Our target is the ABD domain of human PI3K delta (phosphatidylinositol 4,5-bisphosphate 3-kinase catalytic subunit delta isoform).

Here is its sequence: ENQSVVVDFLLPTGVYLNFPVSRNANLSTIKQLLWHRAQYEPLFHMLSGPEAYVFTCINQTAEQQELEDEQRRLCDVQPFLPVLRLVARE

And here is the starting nanobody, numbered sequentially along the chain: QLQLVESGGGLVQAGGSMRLSCAASGSISSYWMGWHRQAPGKQRELVAAIKSYGSRYDDSVKGRFTISRDNTKNTVYLQMNSLKVEDTAVYYCARLKVVNGELRLYWGQGTQVTVSS

Here is the predicted structure of the unmutated complex.
Amino acid sequence: ENQSVVVDFLLPTGVYLNFPVSRNANLSTIKQLLWHRAQYEPLFHMLSGPEAYVFTCINQTAEQQELEDEQRRLCDVQPFLPVLRLVARE
Amino acid sequence: QLQLVESGGGLVQAGGSMRLSCAASGSISSYWMGWHRQAPGKQRELVAAIKSYGSRYDDSVKGRFTISRDNTKNTVYLQMNSLKVEDTAVYYCARLKVVNGELRLYWGQGTQVTVSS
Repeated sequence: ENQSVVVDFLLPTGVYLNFPVSRNANLSTIKQLLWHRAQYEPLFHMLSGPEAYVFTCINQTAEQQELEDEQRRLCDVQPFLPVLRLVARE
Repeated sequence: QLQLVESGGGLVQAGGSMRLSCAASGSISSYWMGWHRQAPGKQRELVAAIKSYGSRYDDSVKGRFTISRDNTKNTVYLQMNSLKVEDTAVYYCARLKVVNGELRLYWGQGTQVTVSS
């Protein structure tokens, strides 16, 4: 709660949002917050529901990593850059 | 194409200081810019990164290194204080960009930093 971090979000539409999230929030909660904000952005109607997408990040070894376990908290994922990209699930 | 040119590396004694510069051929103001390093026999690791609203550091350099930038000169800096032998590595400047829907890091050529005991 008191330890928020501003995260950049890149949507599949190319829309870029940033806003603070709690470091203790899990990815599922962060995605819900993102969806609430994204509904007011251009091209939102082109997105499927949030369950169709998974976050990716740059990890501590500078590699892209898909974050499949959405019950993990942001503080436990510890992406090196506070940037999360949504990609379609296979 | 974007070019990133690092400078400022060299030989320094442990406990000393050094400042690295990374000159970009284009604007850096809207991007995450970073410094990575690769020690002999190890994987490249992110050291520090900066964007307009903040910076981040690997725990091993926190309190000793400071990343900064000058958007009018399209230049990113890494001030390294209290250097240790373990900081010996090639240091690379990087820019994070989205290309074809993917996050990509664009690298400079690197500058060698050698810390002697």

The structures that follow are modelled, so every binding effect is a prediction rather than a measurement.

We begin with E102A/L103T, which leaves predicted affinity as poor as before. These swaps remove a charge and shrink a hydrophobic side chain in the binder's CDR3. Neither design has a reliable placement on the target, so there are no contacts to compare, and the start remains our baseline.

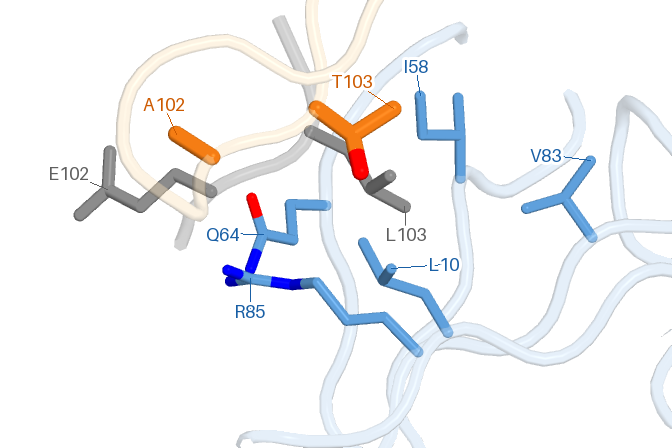
E102A/L103T, with old side chains in gray, new ones in orange, and target L10, I58, Q64, V83 and R85 in blue. Dashes in these pictures mark polar contacts in a single prediction; the text counts only contacts that most of the models share.

With S30N/G54R/L105F, predicted binding improves, and this becomes the baseline. The nanobody now has a defined position. In CDR3, its F105 lays an aromatic ring against a hydrophobic patch, target I58, A62 and L81. In CDR2, R54 forms a salt bridge with target D8 and a hydrogen bond to the backbone of target V6. N30, in CDR1, makes no lasting contact, so the other two are the likelier contributors.

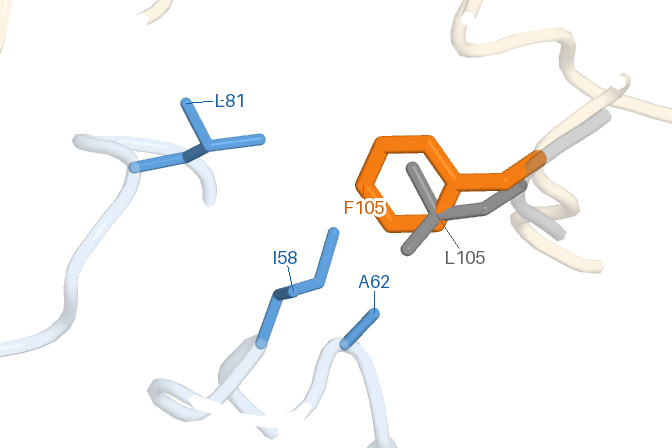
L105F beside target I58, A62 and L81.

The R54Q/R56L/V99S variant is predicted to bind worse, so we drop it. Both CDR2 arginines go: glutamine loses the salt bridge to target D8, and leucine touches target L81 and P82 but cannot replace arginine's hydrogen bonds to the backbone of target P79 and F80. Hydrogen bonds to target Q60 disappear too, while the serine in CDR3 merely brushes target L10.

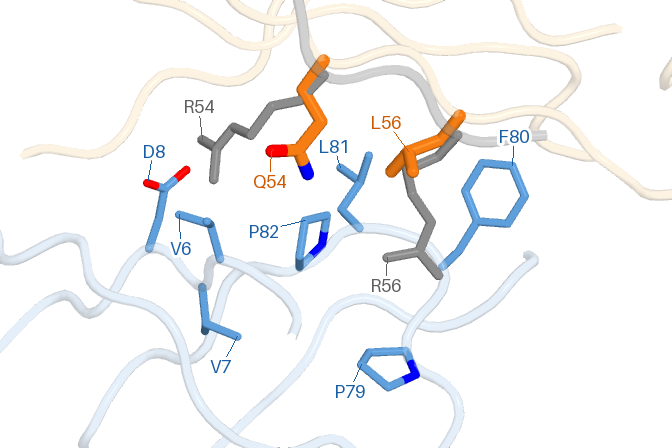
R54Q/R56L beside target V6, D8 and P79 to P82.

Next, R54Q/R56N: probably a neutral change for modelled binding, and the baseline stays. These polar replacements still hydrogen-bond to the target backbone, glutamine at V6 and asparagine at F80. The salt bridge from binder position 54 thus seems dispensable here.

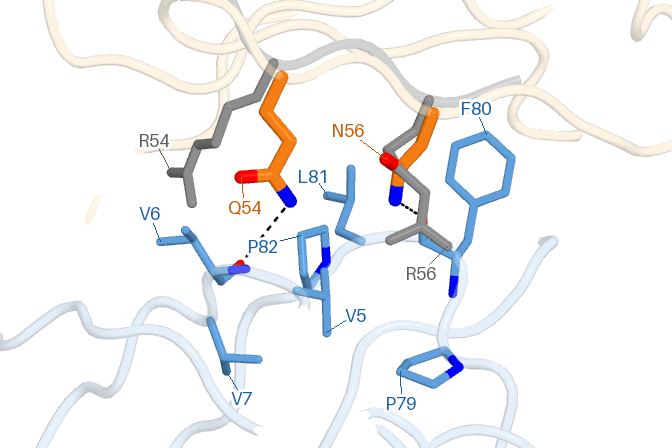
R54Q/R56N beside target V6 and P79 to P82.

Now take R56V/E102Q/F105E, which greatly weakens predicted affinity. The complex no longer has a dependable arrangement. Glutamate puts a charge where the binder's ring meets the hydrophobic patch, and valine's side chain cannot hydrogen-bond to the target backbone. Either could be costly.

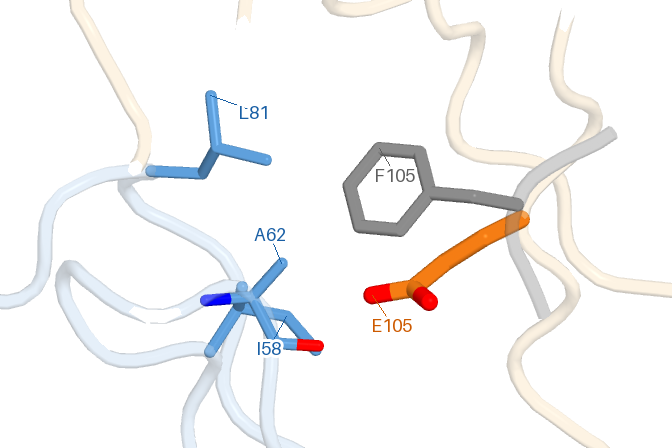
F105E beside target I58, A62 and L81.

Predicted binding with R56N/V98M/E102Q worsens slightly. Asparagine keeps the bond to target F80, and methionine rests on target L10 as valine does. But glutamine only grazes target R85, and binder Q43 and W107 lose touch with target T61 and A62, small losses that may add up.

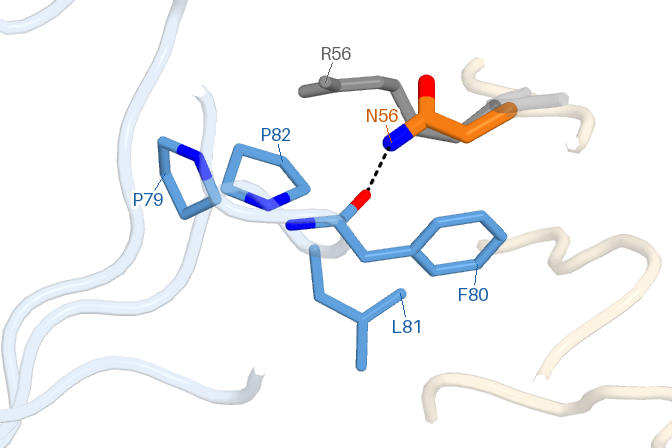
R56N beside target P79 to P82.

The Y57E/F105I variant is expected to bind far worse, and we discard it. The model cannot settle on a placement. Isoleucine is hydrophobic, but it may not cover target I58, A62 and L81 as a flat ring does. The other swap trades a CDR2 tyrosine that skims target F80 for a negative charge, and could share the blame.

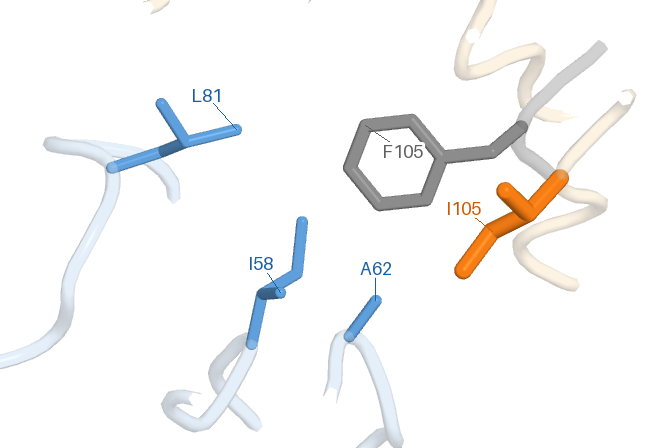
F105I beside target I58, A62 and L81.

Then R54Q/R56L: probably a worse binder, the model says, and one with no clear position on the target. It differs from the neutral R54Q/R56N only at binder position 56. That points to leucine as the problem, plausibly because it cannot make asparagine's hydrogen bond to the backbone of target F80.

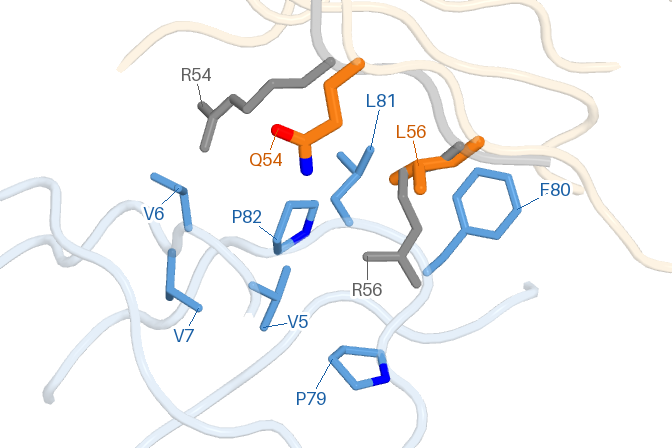
R54Q/R56L beside target V6 and P79 to P82.

Our next step, S52G/V98P, greatly improves predicted affinity, and we keep it as the baseline. In CDR3, proline retains the contact with target L10 and adds target Y16. Its ring suits an aromatic neighbour and may also stiffen the loop. Binder G52 has no persistent contact, though it could let CDR2 adjust, since nearby R56 now leans on target F80. We cannot divide the credit.

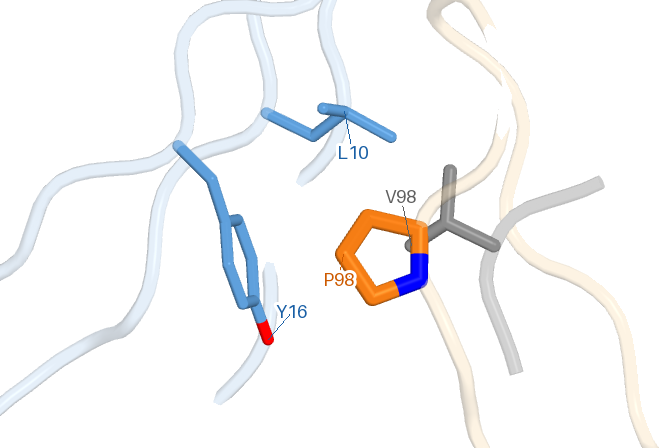
V98P beside target L10 and Y16.

Computed binding with R56V/P98M/F105H worsens sharply. Each position gives up a nonpolar contact: valine loses target P82, methionine trades target Y16 for R85, and the more polar histidine keeps target A62 but loses I58. New contacts elsewhere, including a hydrogen bond from binder K51 to target Y16, apparently do not compensate.

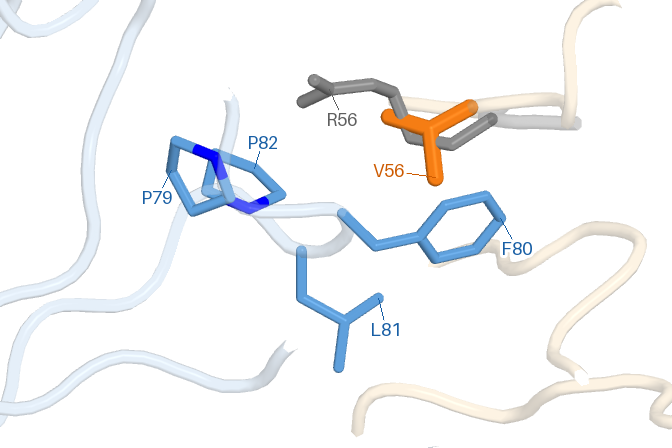
R56V beside target P79 to P82.

The S55A/K97D/N100G variant is a keeper, predicted to bind better, and becomes the baseline. None of these positions, one in CDR2 and two in CDR3, holds a steady contact beforehand. Afterwards, binder G100 just reaches target G14, and binder W107 lets go of target A62. The contacts do not explain the gain.

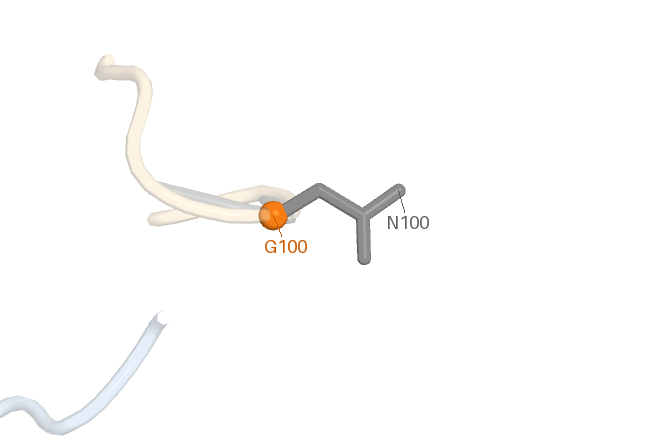
N100G, with no target residue near enough to be drawn.

On to W32A/K51R/Y57W: probably a far worse binder, with no reliable modelled complex. In the baseline, W32 of CDR1 hydrogen-bonds to target D8 and lies against target L81, P82 and V83, a reach that alanine lacks. Binder K51 forms a salt bridge with the same D8, which the bulkier arginine might disturb. Losing W32 is the obvious suspect, but this step does not isolate it.

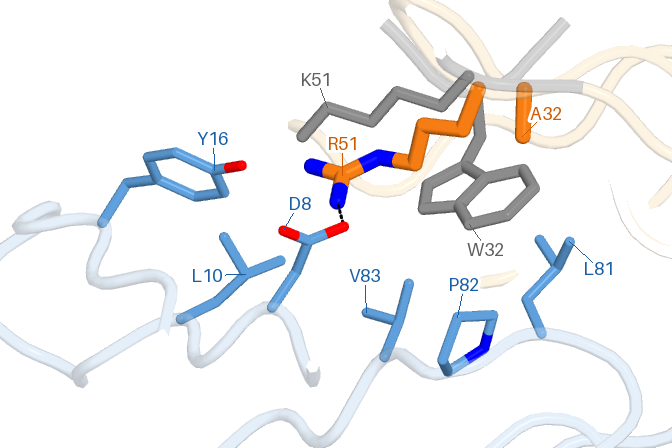
W32A/K51R beside target D8, L10, Y16 and L81 to V83.

Consider K51N/L96N/E102K, which severely weakens predicted affinity and leaves the placement uncertain. The first swap removes the charge that pairs with target D8. The second puts a polar amide where leucine sits against target I58 and V83, and the third brings a positive charge near target R85. Any of them could hurt.

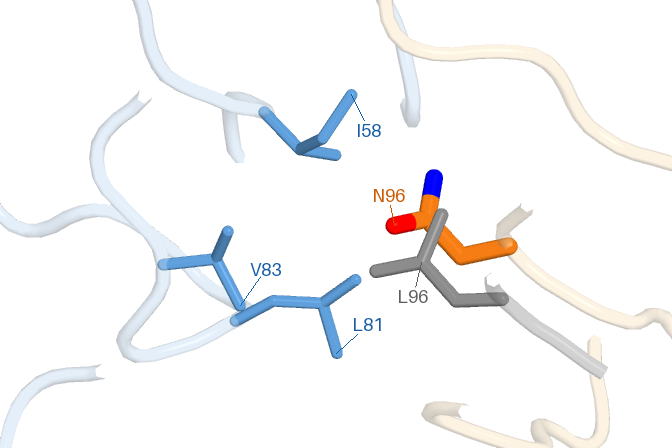
L96N beside target I58, L81 and V83.

With P98M/F105W, modelled binding worsens. Yet methionine keeps target L10 and Y16 and adds V83, while tryptophan keeps target I58 and A62, adds L81 and hydrogen-bonds to the A62 backbone. Binder L96 does lose target V83, and the loop may miss proline's rigidity, but the contacts alone give no clear explanation.

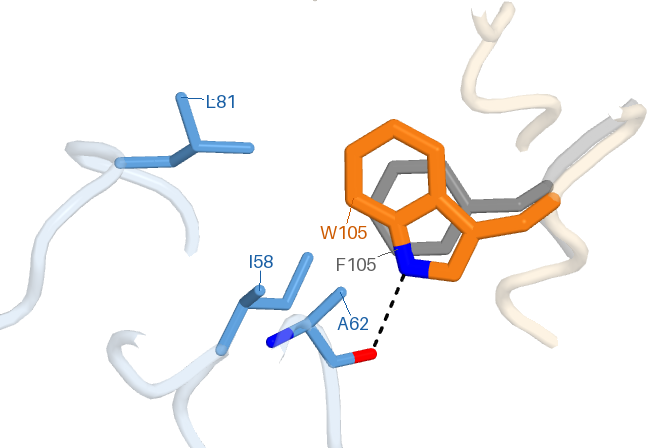
F105W beside target I58, A62 and L81.

The R56N/E102Q/F105K variant is predicted to bind far worse, so out it goes. No convincing complex forms. The first two swaps appeared together earlier with only a slight loss, so suspicion falls on lysine, a charge in place of the ring that covers target I58 and A62.

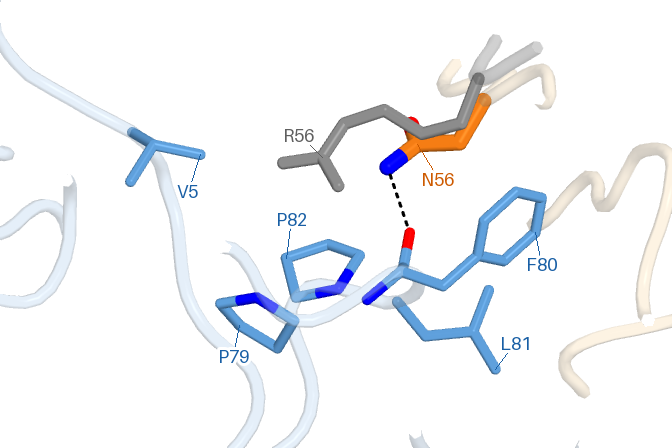
R56N beside target V5 and P79 to P82.

Now A55I/R56N/E102Q: probably neutral for computed binding, so the baseline stands. Isoleucine makes no lasting contact. Asparagine gives up arginine's packing against target F80 and P82 but keeps the backbone hydrogen bond, and glutamine gains a bond to target R85. Since this pair is tolerated here, the case against F105K in the previous step grows stronger.

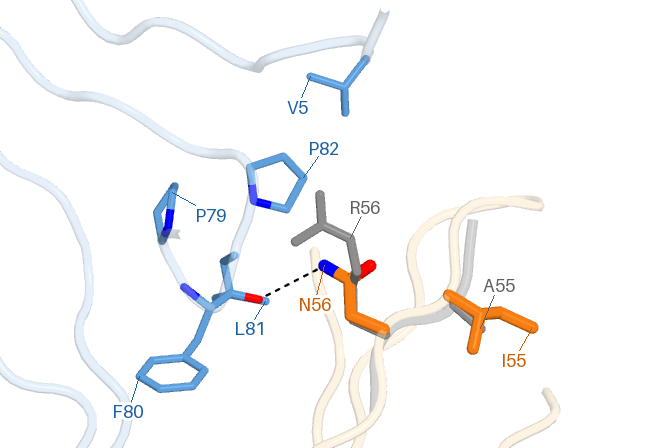
A55I/R56N beside target V5 and P79 to P82.

We turn to R56W/L96V/G101Q, which greatly weakens expected affinity. The nanobody loses its defined position. Tryptophan may be too bulky beside target F80 and P82, and valine too short to reach target I58 and V83. Binder G101 bonds to target R85 through its backbone, perhaps in a shape that glutamine adopts less easily.

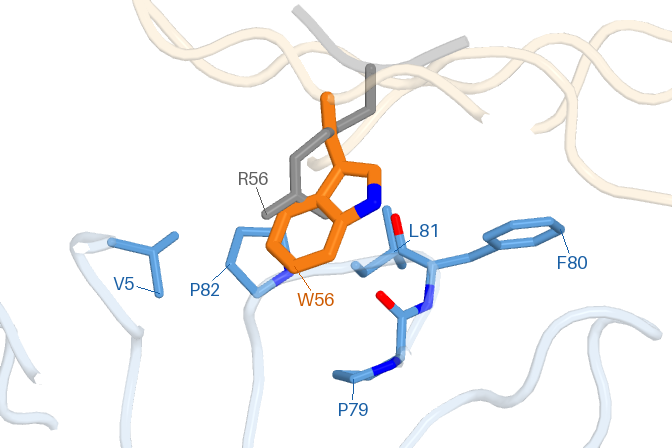
R56W beside target V5 and P79 to P82.

Predicted binding with R56I/P98M/V99S worsens. Isoleucine still rests on target F80 and P82 but loses the backbone hydrogen bond. Methionine spreads onto target D8 and V83, while binder R54 loses its salt bridge to the former and binder L96 its contact with the latter, which suggests crowding. Serine only grazes target L10.

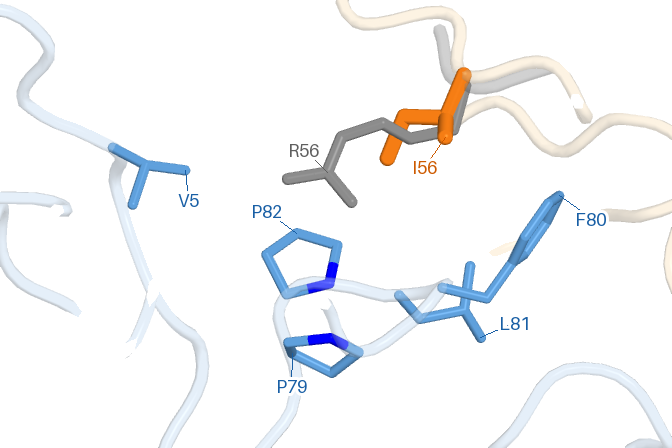
R56I beside target V5 and P79 to P82.

The best design overall therefore carries S30N/S52G/G54R/S55A/K97D/V98P/N100G/L105F. It has a confidently modelled interface and is predicted to bind far better than the start.

Here is its sequence: QLQLVESGGGLVQAGGSMRLSCAASGSISNYWMGWHRQAPGKQRELVAAIKGYRARYDDSVKGRFTISRDNTKNTVYLQMNSLKVEDTAVYYCARLDPVGGELRFYWGQGTQVTVSS

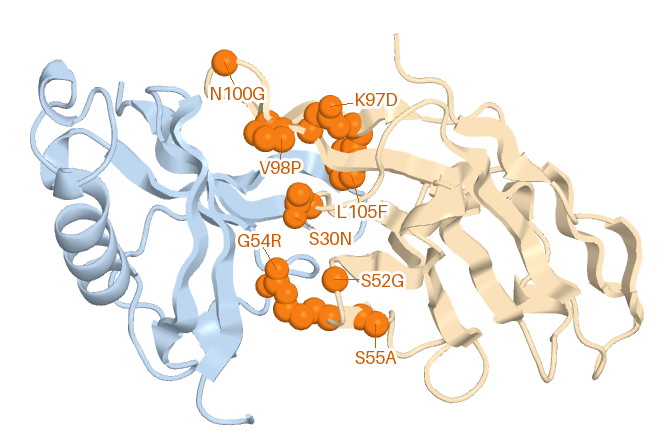
The final complex, with the target in pale blue, the binder in pale orange, and side chains that differ from the start as orange spheres.

So what does this target want from a binder? The predictions favor a hydrophobic CDR3 face: binder F105 on target I58 and A62, binder L96 on target I58 and V83, binder P98 on target L10 and Y16, and binder L103 on target L10, V83 and R85. Fit seems to matter more than size, since the larger methionine and tryptophan at 98 and 105 together add contacts yet fare worse.

Around that face, they favor polar partners. Binder W32, K51 and R54 converge on target D8, though glutamine can be tolerated at 54. Binder position 56 does best with arginine or asparagine, which can donate a hydrogen bond to the backbone of target F80. Binder L46 and D58 hold target Q60, and the backbone of binder G101 meets target R85.

They disfavor replacing the binder's F105, especially with a charge, as well as hydrophobic side chains at 56 and smaller or more polar ones at 32 and 96. Because the swaps come in groups, most of these preferences remain inferences.